# A binder sheet across the helices of an Hpt domain

A histidine on a helix is the most distinctive residue of this site on the Hpt domain protein from Rosistilla. Hpt domains typically use a histidine to relay phosphoryl groups in signalling. The binder was a 92-residue miniprotein that laid four strands across the target's helices.

Target sequence: MSELPKDDKPWIDRLGECTGNHHESMVAVAEGLVMELPDVSQRLRVAIAGGTPKEIERYGHTLKSCLKYVSSGDEVALAEEIERCGRESRVSDAVALYDQLQPTVQAWQDRVQQWLDRQ

Starting binder: MLEELVEKLLEILEEARKKGEKDPKKIEKKIEKAVKEAGIKDAVIFVELFDNDDSLLVKVIVEIGGKKKKIIIFYRWDKYGDASQNARIRER

Computed backbone of the complex, before any changes:
């Protein structure tokens, strides 16, 4: 089970950098992330289950780009590897990587939502 | 009323995405035109673009009535044409 760092400062600083360091902008992007992450994760799951390499590449890339607003860590590298699996038609490899990544995506959804609730 | 303007602004951003437009001045001009056509004279418009190498995030803020009302749009798109948007109207 994946756990995110307990300290919020690093990810909030990164979100700020990515959005121009305005509180309203940070809140708006955070709201978008909470909505987008579950949708992209579900689309990626469907793509892997359907064995569609181009969609795996597409949604792996999108998930990577979304996670980069809060992280530069291992989950970004996992999303990048899933994207590569799609590009290289290695569908079965993406299954294990998705299973490894998804709890962390859910954790980011929860962490960002908790921060939003305090804003 | 502002909801109709938001829809128009999202159309402008979608056209920019389809064209691969990365010049915020060109986007801003189209947004200014739409805001004026909606009858809003006192708007302050901010357009910024943030590129994280995997996607482009387009930020549009329209401040109306000395910040009494704000339209805040974030429109994210990437090289595969996937896009997502978050549009909010804030009132005091």
């Amino acid at each position: 089970m994946s756990e995110l760092p307990k300290d919020d400062k690093p990810w909030i600083d990164r979100l700020g950098e990515c959005t121009g360091n305005h509180h309203e902008s940070m809140v708006a992007v955070a709201e978008g992330l909470v909505m987008e992450l579950p949708d992209v994760s579900q689309r990626l799951r469907v793509a892997i289950a359907g064995g569609t390499p181009k969609e795996i590449e597409r949604y792996g890339h999108t998930l990577k780009s979304c996670l980069k607003y809060v992280s530069s860590g291992d989950e970004v590298a996992l999303a990048e590897e899933i994207e590569r699996c799609g590009r290289e038609s290695r569908v079965s490899d993406a299954v294990a990587l998705y299973d490894q990544l998804q709890p962390t995506v859910q954790a980011w959804q929860d962490r960002v939502q908790q921060w939003l609730d305090r804003q | 009323m502002l909801e109709e303007l938001v829809e128009k602004l999202l159309e402008i951003l979608e056209e920019a995405r389809k064209k691969g437009e990365k010049d915020p001045k060109k986007i801003e001009k189209k947004i200014e035109k739409a805001v004026k056509e909606a009858g809003i004279k006192d708007a302050v418009i901010f357009v910024e673009l943030f590129d994280n190498d995997d996607s482009l995030l387009v930020k549009v803020i329209v401040e109306i009535g000395g910040k009494k009302k704000k339209i805040i749009i974030f429109y994210r798109w990437d090289k595969y044409g996937d896009a997502s948007q978050n549009a909010r109207i804030r009132e005091r």

The histidine, His61, shared a helix with the target's Ser65, Lys68 and Tyr69. All structures and effects described here were computed, not measured, with each outcome resting on a model's rating of the predicted interface. Each candidate carried mutations in the binder and was compared with the incumbent, the best design up to that point.

## The polar patch around Ser65 and Lys68

Ser55Gln, in strand 2, was expected to reduce affinity. The serine had only grazed the target's Ser65 and Tyr69, yet with glutamine the binder could not be placed reliably. The longer side chain may have lacked room, though such faint contacts explain little.

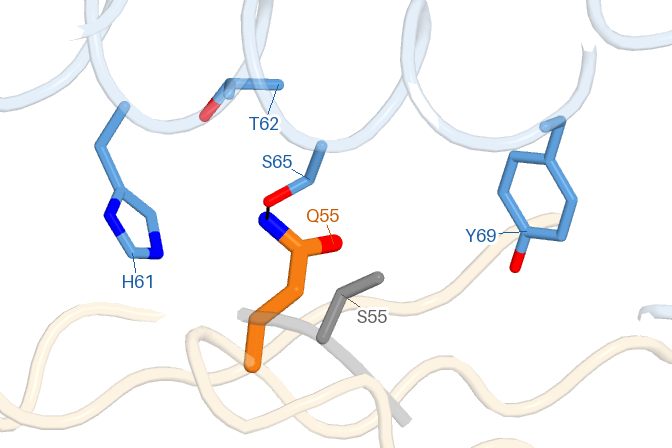
Ser55Gln near the target's His61, Ser65 and Tyr69, with the old side chain gray, the new one orange and target residues blue. The close-ups each come from a single predicted structure, whose polar contacts are dashed; a bond that most other predictions lack is treated as absent in the text.

Phe50His + Asp53Tyr + Leu57Ala + Tyr80Arg also lowered predicted affinity. Phe50 in strand 1 had rested against the target's Thr19 and Gly20, and Leu57 in strand 2 against its Tyr69. In the loops, Asp53 had skimmed target Lys68, and Tyr80 had hydrogen-bonded to target Glu57. No dependable complex emerged, perhaps because nonpolar surface was lost and an arginine arrived beside the target's Arg58.

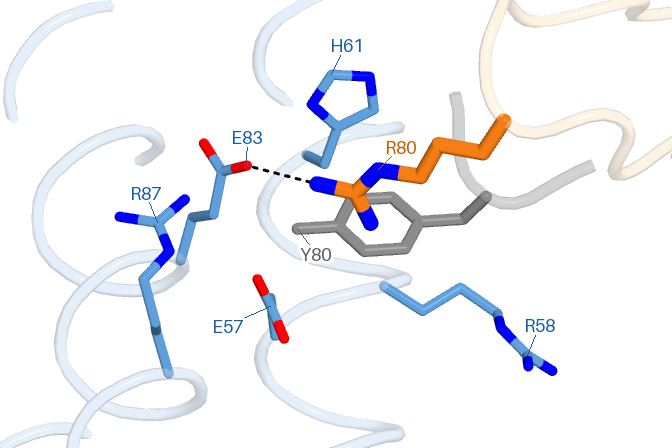
Tyr80Arg with the target's Glu57, Arg58 and His61.

Affinity was expected to fall with Asn52Asp + Arg76Lys + Lys79His + Asn86Met. Asn52 in strand 1 had hydrogen-bonded to the backbone of target Ser65, and Arg76 in strand 3 had formed a salt bridge with target Glu36. Loop residue Lys79 had touched the target's His61, while Asn86 in strand 4 made little contact. The new arrangement was uncertain, and no single mutation could be blamed.

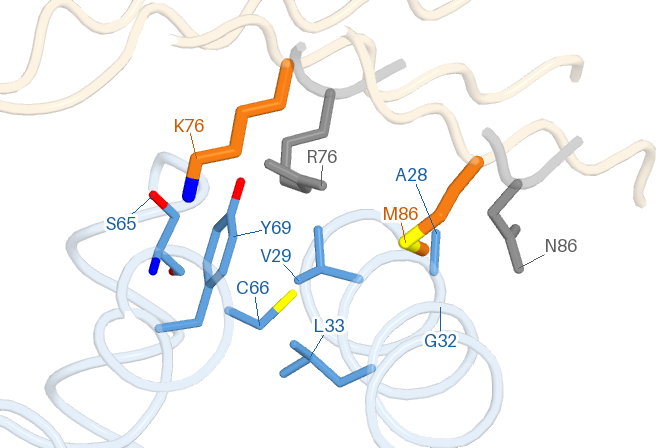
Arg76Lys and Asn86Met among the target's Ala28, Gly32, Ser65 and Tyr69.

Asn52Asp alone was enough to reduce predicted affinity, again leaving no trustworthy pose. A negative charge might seem suited to the target's nearby Lys68. However, asparagine can donate a hydrogen bond to a backbone carbonyl and aspartate cannot, so the link to target Ser65 probably needed the amide.

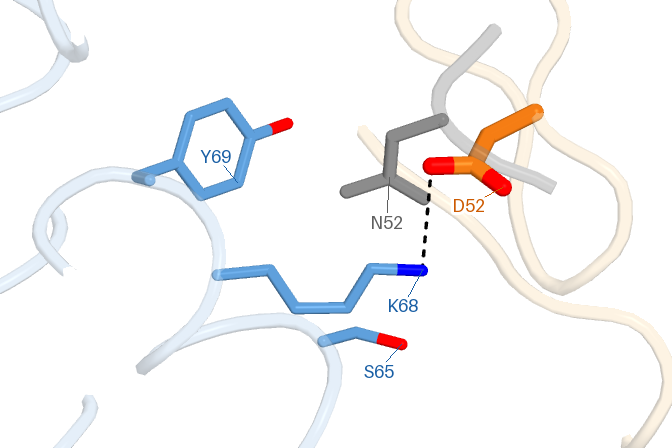
Asn52Asp beside the target's Ser65, Lys68 and Tyr69.

For the loop mutation Asp54Gln, the expectation was reduced affinity. The aspartate had formed salt bridges with the target's Lys64 and Lys68. Neutral glutamine could not supply that charge pairing, a plausible reason why the model found no convincing placement.

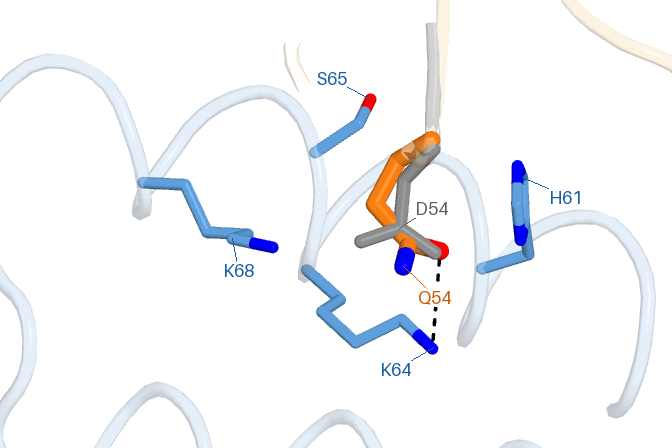
Asp54Gln facing the target's His61, Lys64 and Lys68.

Asn52Tyr + Lys79Phe was likewise expected to weaken binding. Replacing Lys79 removed a positive charge near the target's Arg87, but replacing Asn52 put a bulky ring where the amide had reached target Ser65. The complex was left unresolved, consistent with a need for asparagine, although the mutations were not separated.

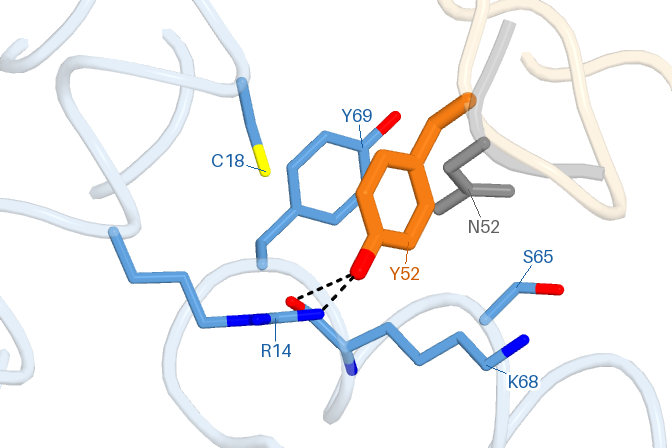
Asn52Tyr with the target's Cys18, Ser65, Lys68 and Tyr69.

## The strands across the target helices

Phe50Leu + Asp54Gly + Lys70Tyr + Arg76Gly reduced the expected affinity. It removed the charges that had paired Asp54 with the target's lysines, Lys70 in strand 3 with target Glu24, and Arg76 with target Glu36. The new glycines may also have loosened the binder, which had no well-defined position on the target.

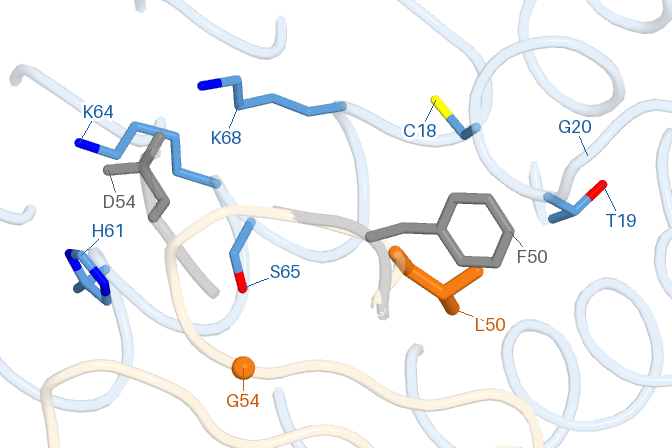
Asp54Gly and Phe50Leu, laid onto the earlier design's pose, near the target's Thr19, Gly20, Lys64 and Lys68.

Lys59Thr + Ile72Val, in strands 2 and 3, was expected to enhance affinity greatly. Thr59 kept contact with target Ser25 without the lysine's hydrogen bond, and Val72 still touched target Glu24. Along strand 1, Phe46 now met the target's His22, and Glu48 took over its Thr19 and Gly20 from Phe50, which lay against its Cys18 and Tyr69. Shorter, β-branched residues suit strands and may have let the sheet settle closer. The pair was carried forward as the new incumbent.

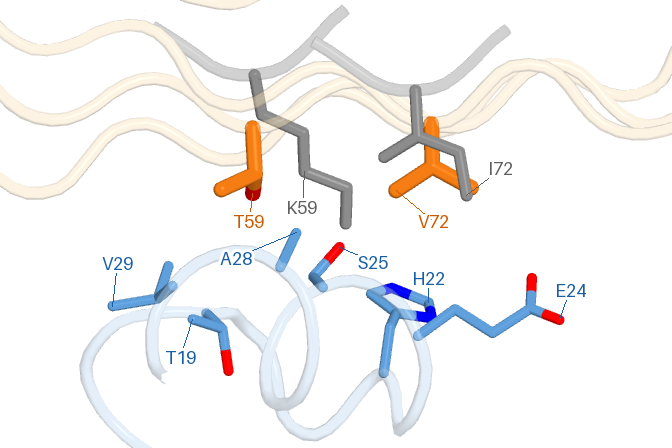
Lys59Thr and Ile72Val opposite the target's Glu24, Ser25 and Ala28.

A large drop in affinity was predicted for Arg76Trp + Tyr80Ile. Tryptophan touched the target's Glu36 and Cys66, but the salt bridge and the contact with its Tyr69 were gone. Isoleucine stayed near target Glu57 without the tyrosine's hydrogen bond. Nonpolar contact seemed a poor substitute for polar pairing with these glutamates.

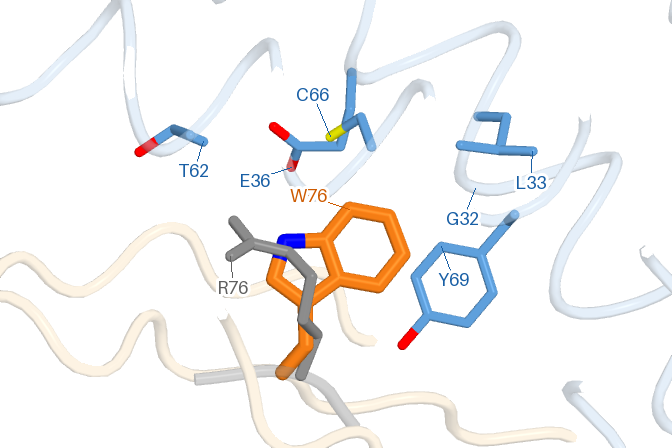
Arg76Trp among the target's Glu36, Cys66 and Tyr69.

Leu57Phe + Phe74Ser was expected to reduce affinity sharply. Leu57 had lain against the target's Val29 and Tyr69, and Phe74 in strand 3 against its Ala28 and Val29. The binder shifted, bringing Phe57 to target Cys66 and Ser74 into a hydrogen bond with target Glu36. That bond apparently did not repay the disruption of the hydrophobic center.

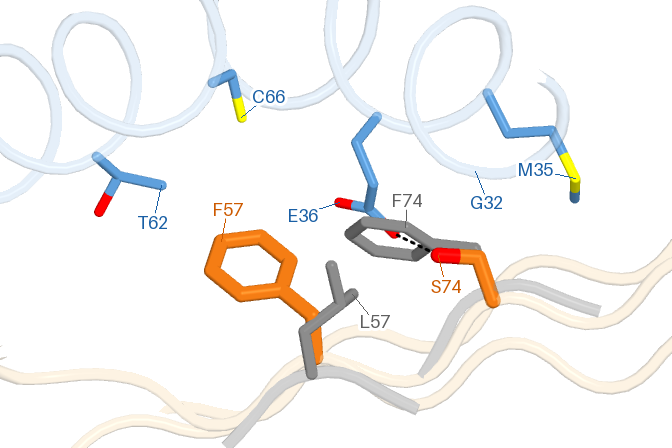
Phe74Ser and Leu57Phe near the target's Met35, Glu36 and Cys66, with the old binder laid onto the new pose.

With Arg76Pro, predicted affinity fell steeply. Proline could not replace the salt bridge to target Glu36 or the long side chain's contact with target Tyr69. Lacking a backbone NH, it probably disturbed strand 3 as well, and no credible binding mode remained.

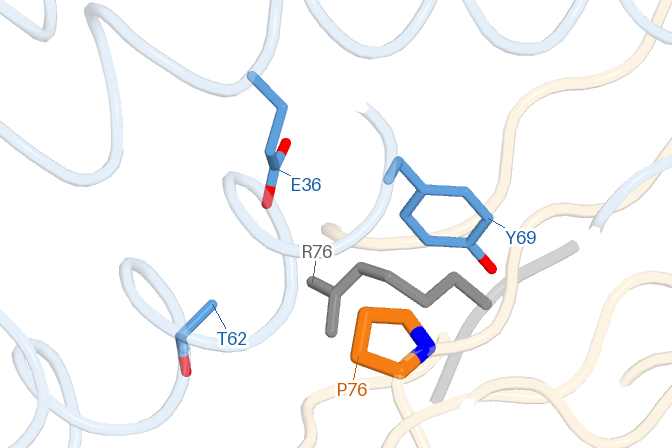
Arg76Pro with the target's Glu36, Thr62 and Tyr69.

## From Cys18 to Glu24

Phe50Trp + Ser55Asp was expected to reduce affinity. Tryptophan kept the contacts with the target's Cys18 and Tyr69, and aspartate added hydrogen bonds to its Ser65 and Tyr69. Elsewhere, Asn52 lost its bond to the backbone of target Ser65, and Asp78 its bond to target Thr62. With gains and losses mixed, the contacts gave no clear explanation.

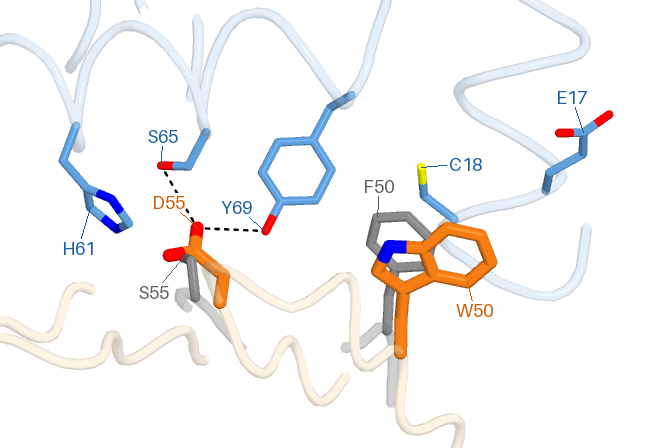
Phe50Trp and Ser55Asp beside the target's Cys18, Ser65 and Tyr69.

Much weaker binding was predicted for Glu48Met + Leu57Tyr + Val72Leu + Asp78Tyr. Glu48 had touched the target's Thr19, Gly20 and His22, and Asp78 in strand 3 had bonded to its Thr62. The other mutations enlarged side chains facing target Val29 and Glu24. Crowding was a possible cause, but the pose was too uncertain to show it.

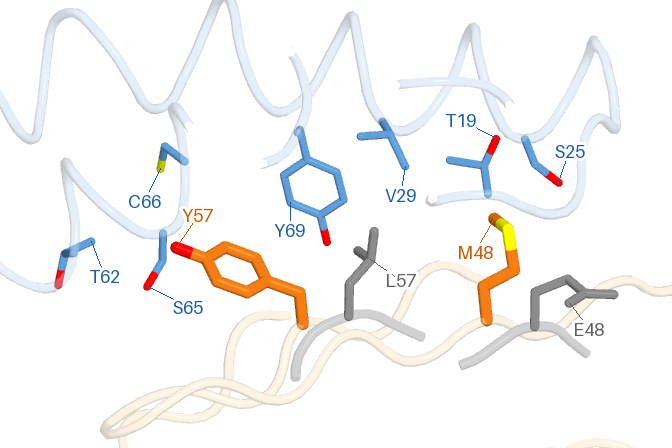
Leu57Tyr and Glu48Met near the target's Thr19, Val29 and Tyr69.

Glu48Gln + Phe50Lys + Tyr80Pro + Asn86Gln was expected to cut affinity severely. It put a charge where Phe50 had met the target's Cys18 and Tyr69, and removed the tyrosine that bonded to its Glu57. Either change looked more disruptive than the glutamines, though the model offered no reliable structure to check this against.

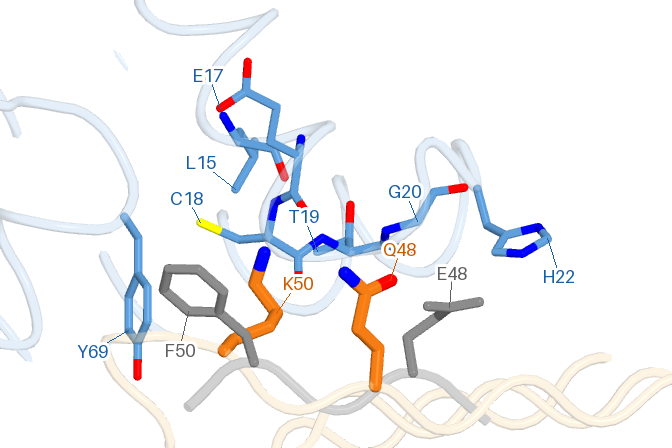
Glu48Gln and Phe50Lys, laid onto the earlier design's pose, near the target's Cys18, Thr19, His22 and Tyr69.

Lys70Ile brought a large expected enhancement of affinity. The salt bridge to target Glu24 disappeared, but isoleucine still touched that residue and also reached target Ala28. The binder shifted, bringing Val44 to the target's His22 and Phe46 to its Cys18 and Thr19. Exposed salt bridges often contribute little, and the binder's own Lys68 paired with Glu24 in this pose, so a compact, strand-favoring residue may have been worth more. This candidate became the incumbent.

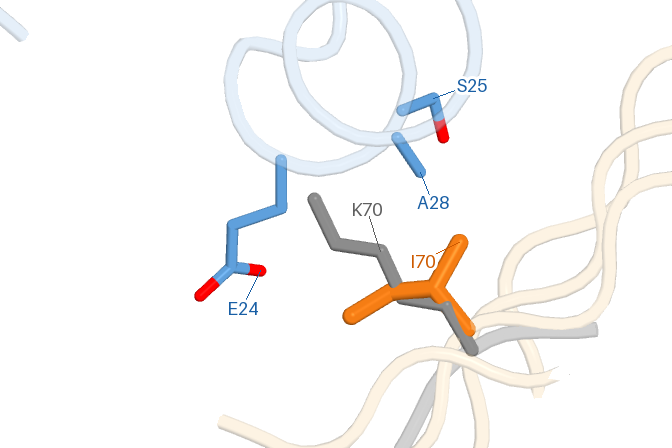
Lys70Ile by the target's Glu24, Ser25 and Ala28, with the old binder laid onto the new pose.

Phe50Leu on its own was expected to reduce affinity substantially. Leucine still touched the target's Cys18 and Tyr69, but the binder moved, and Val44 and Phe46 lost the contacts they had just gained. The size and flat shape of the phenyl ring probably helped seat strand 1.

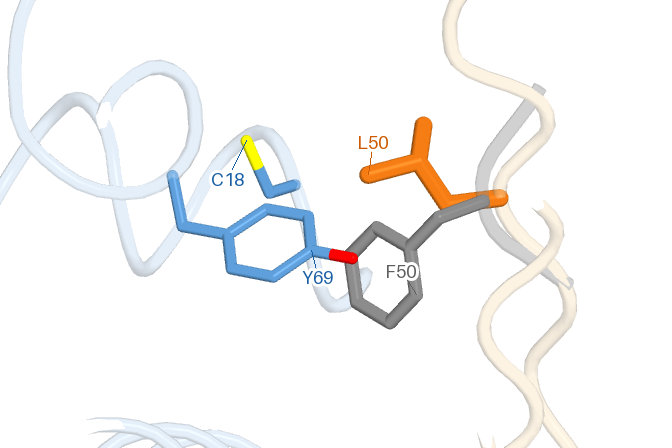
Phe50Leu against the target's Cys18 and Tyr69, with the old binder laid onto the new pose.

## The flank from Ala28 to Glu36

Phe46Ser + Glu48Leu + Asp51Arg + Arg76Val caused a major loss of predicted affinity. In strand 1, Ser46 gave up the ring's contacts with the target's Cys18, Thr19 and Gly20, Leu48 moved from its Cys18 to its Ser25 and Val29, and Arg51 found no lasting partner. Val76 could not pair with target Glu36 or bond to target Ser65 and Tyr69. The binder shifted, plausibly because separate anchors went together.

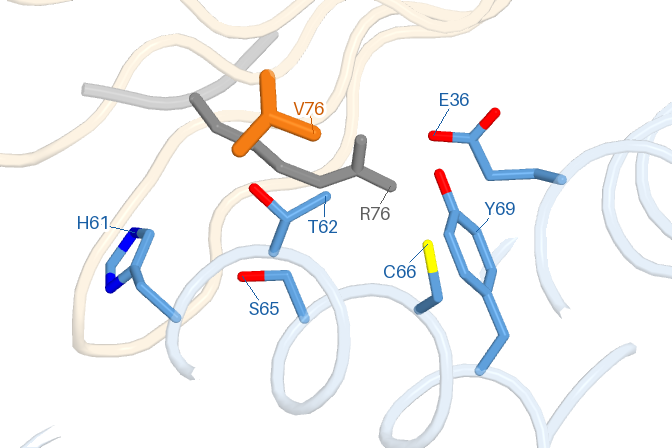
Arg76Val among the target's Glu36, Thr62, Ser65 and Tyr69.

Affinity was expected to drop heavily with Phe46Gly + Lys68Arg + Arg88Phe + Arg90Ile. Gly46 made no stable contact, while the binder's Arg68 preserved the salt bridge to target Glu24. In strand 4, Phe88 reached target Met35, but Ile90 lost the salt bridge to target Glu31. Losing that bridge and the ring at position 46 may have outweighed the added contact.

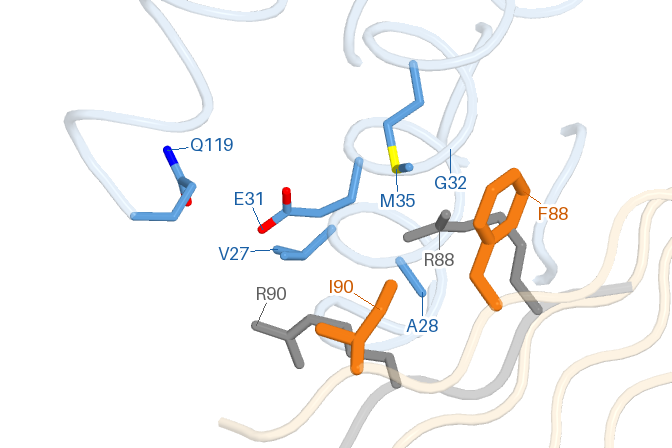
Arg90Ile and Arg88Phe near the target's Ala28, Glu31, Gly32 and Met35.

Gly20Asn + Phe74Ala + Asp78Tyr + Ser84Ala was expected to enhance affinity. Asp78 had no steady partner in the incumbent, whereas Tyr78 hydrogen-bonded to the target's Glu36 and lay against its Thr62 and Ser65. In a shifted pose, Ala74 met target Ala28 and Val29, and Phe46 returned to target His22. The binder's loop residue Asn20 made no lasting contact, and Ala84 in strand 4 very little. Asp78Tyr had also appeared in a losing candidate, so its value may have depended on its neighbors, perhaps on room left by Ala74. All four mutations were kept.

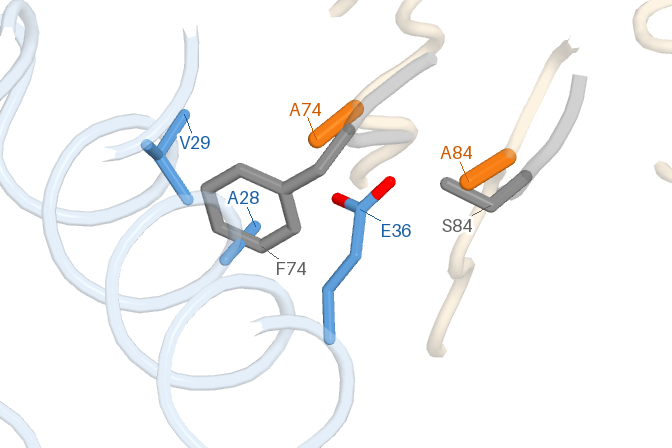
Phe74Ala and Ser84Ala near the target's Ala28, Val29 and Glu36, with the old binder laid onto the new pose.

## The whole interface

That candidate was the best overall, combining Gly20Asn + Lys59Thr + Lys70Ile + Ile72Val + Phe74Ala + Asp78Tyr + Ser84Ala. Its interface was modelled with confidence, and its expected affinity was far above that of the starting binder.

Final binder: MLEELVEKLLEILEEARKKNEKDPKKIEKKIEKAVKEAGIKDAVIFVELFDNDDSLLVTVIVEIGGKKKIIVIAYRWYKYGDAAQNARIRER

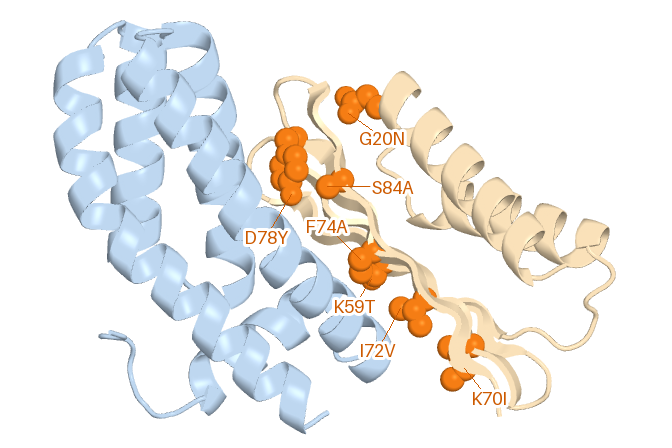
The final complex, with the target pale blue, the binder pale orange and side chains that differ from the start as orange spheres.

The predictions favored a hydrophobic center, with the binder's Phe50 and Leu57 covering the target's Cys18, Val29 and Tyr69, and Phe46 near its His22. Facing the target's Glu24 to Val29 stretch, they favored compact side chains: Thr59, Ile70, Val72 and Ala74. Of these, only Ile70 was tested alone, and it made no direct contact in the final pose.

Around that center, the predictions favored specific polar partners. The binder's Asn52 offered an amide to the backbone of target Ser65, and Ser55 a small hydroxyl to the same residue. The target's Lys64 and Lys68 drew an acidic loop, through Asp54 at first and Asp53 in the end. Arg76 and Tyr78 engaged target Glu36, Tyr80 lay against target His61 while bonding to its Glu57 and Glu83, and strand 4 supplied complementary charges to the target's Glu24, Glu31 and Arg58.

The clearest changes to avoid, each predicted to weaken binding on its own, were leucine at binder position 50, aspartate at 52, glutamine at 54 or 55, and proline at 76. Every candidate that replaced Phe46, Leu57, Arg76 or Tyr80 also fared worse, though mostly alongside other mutations.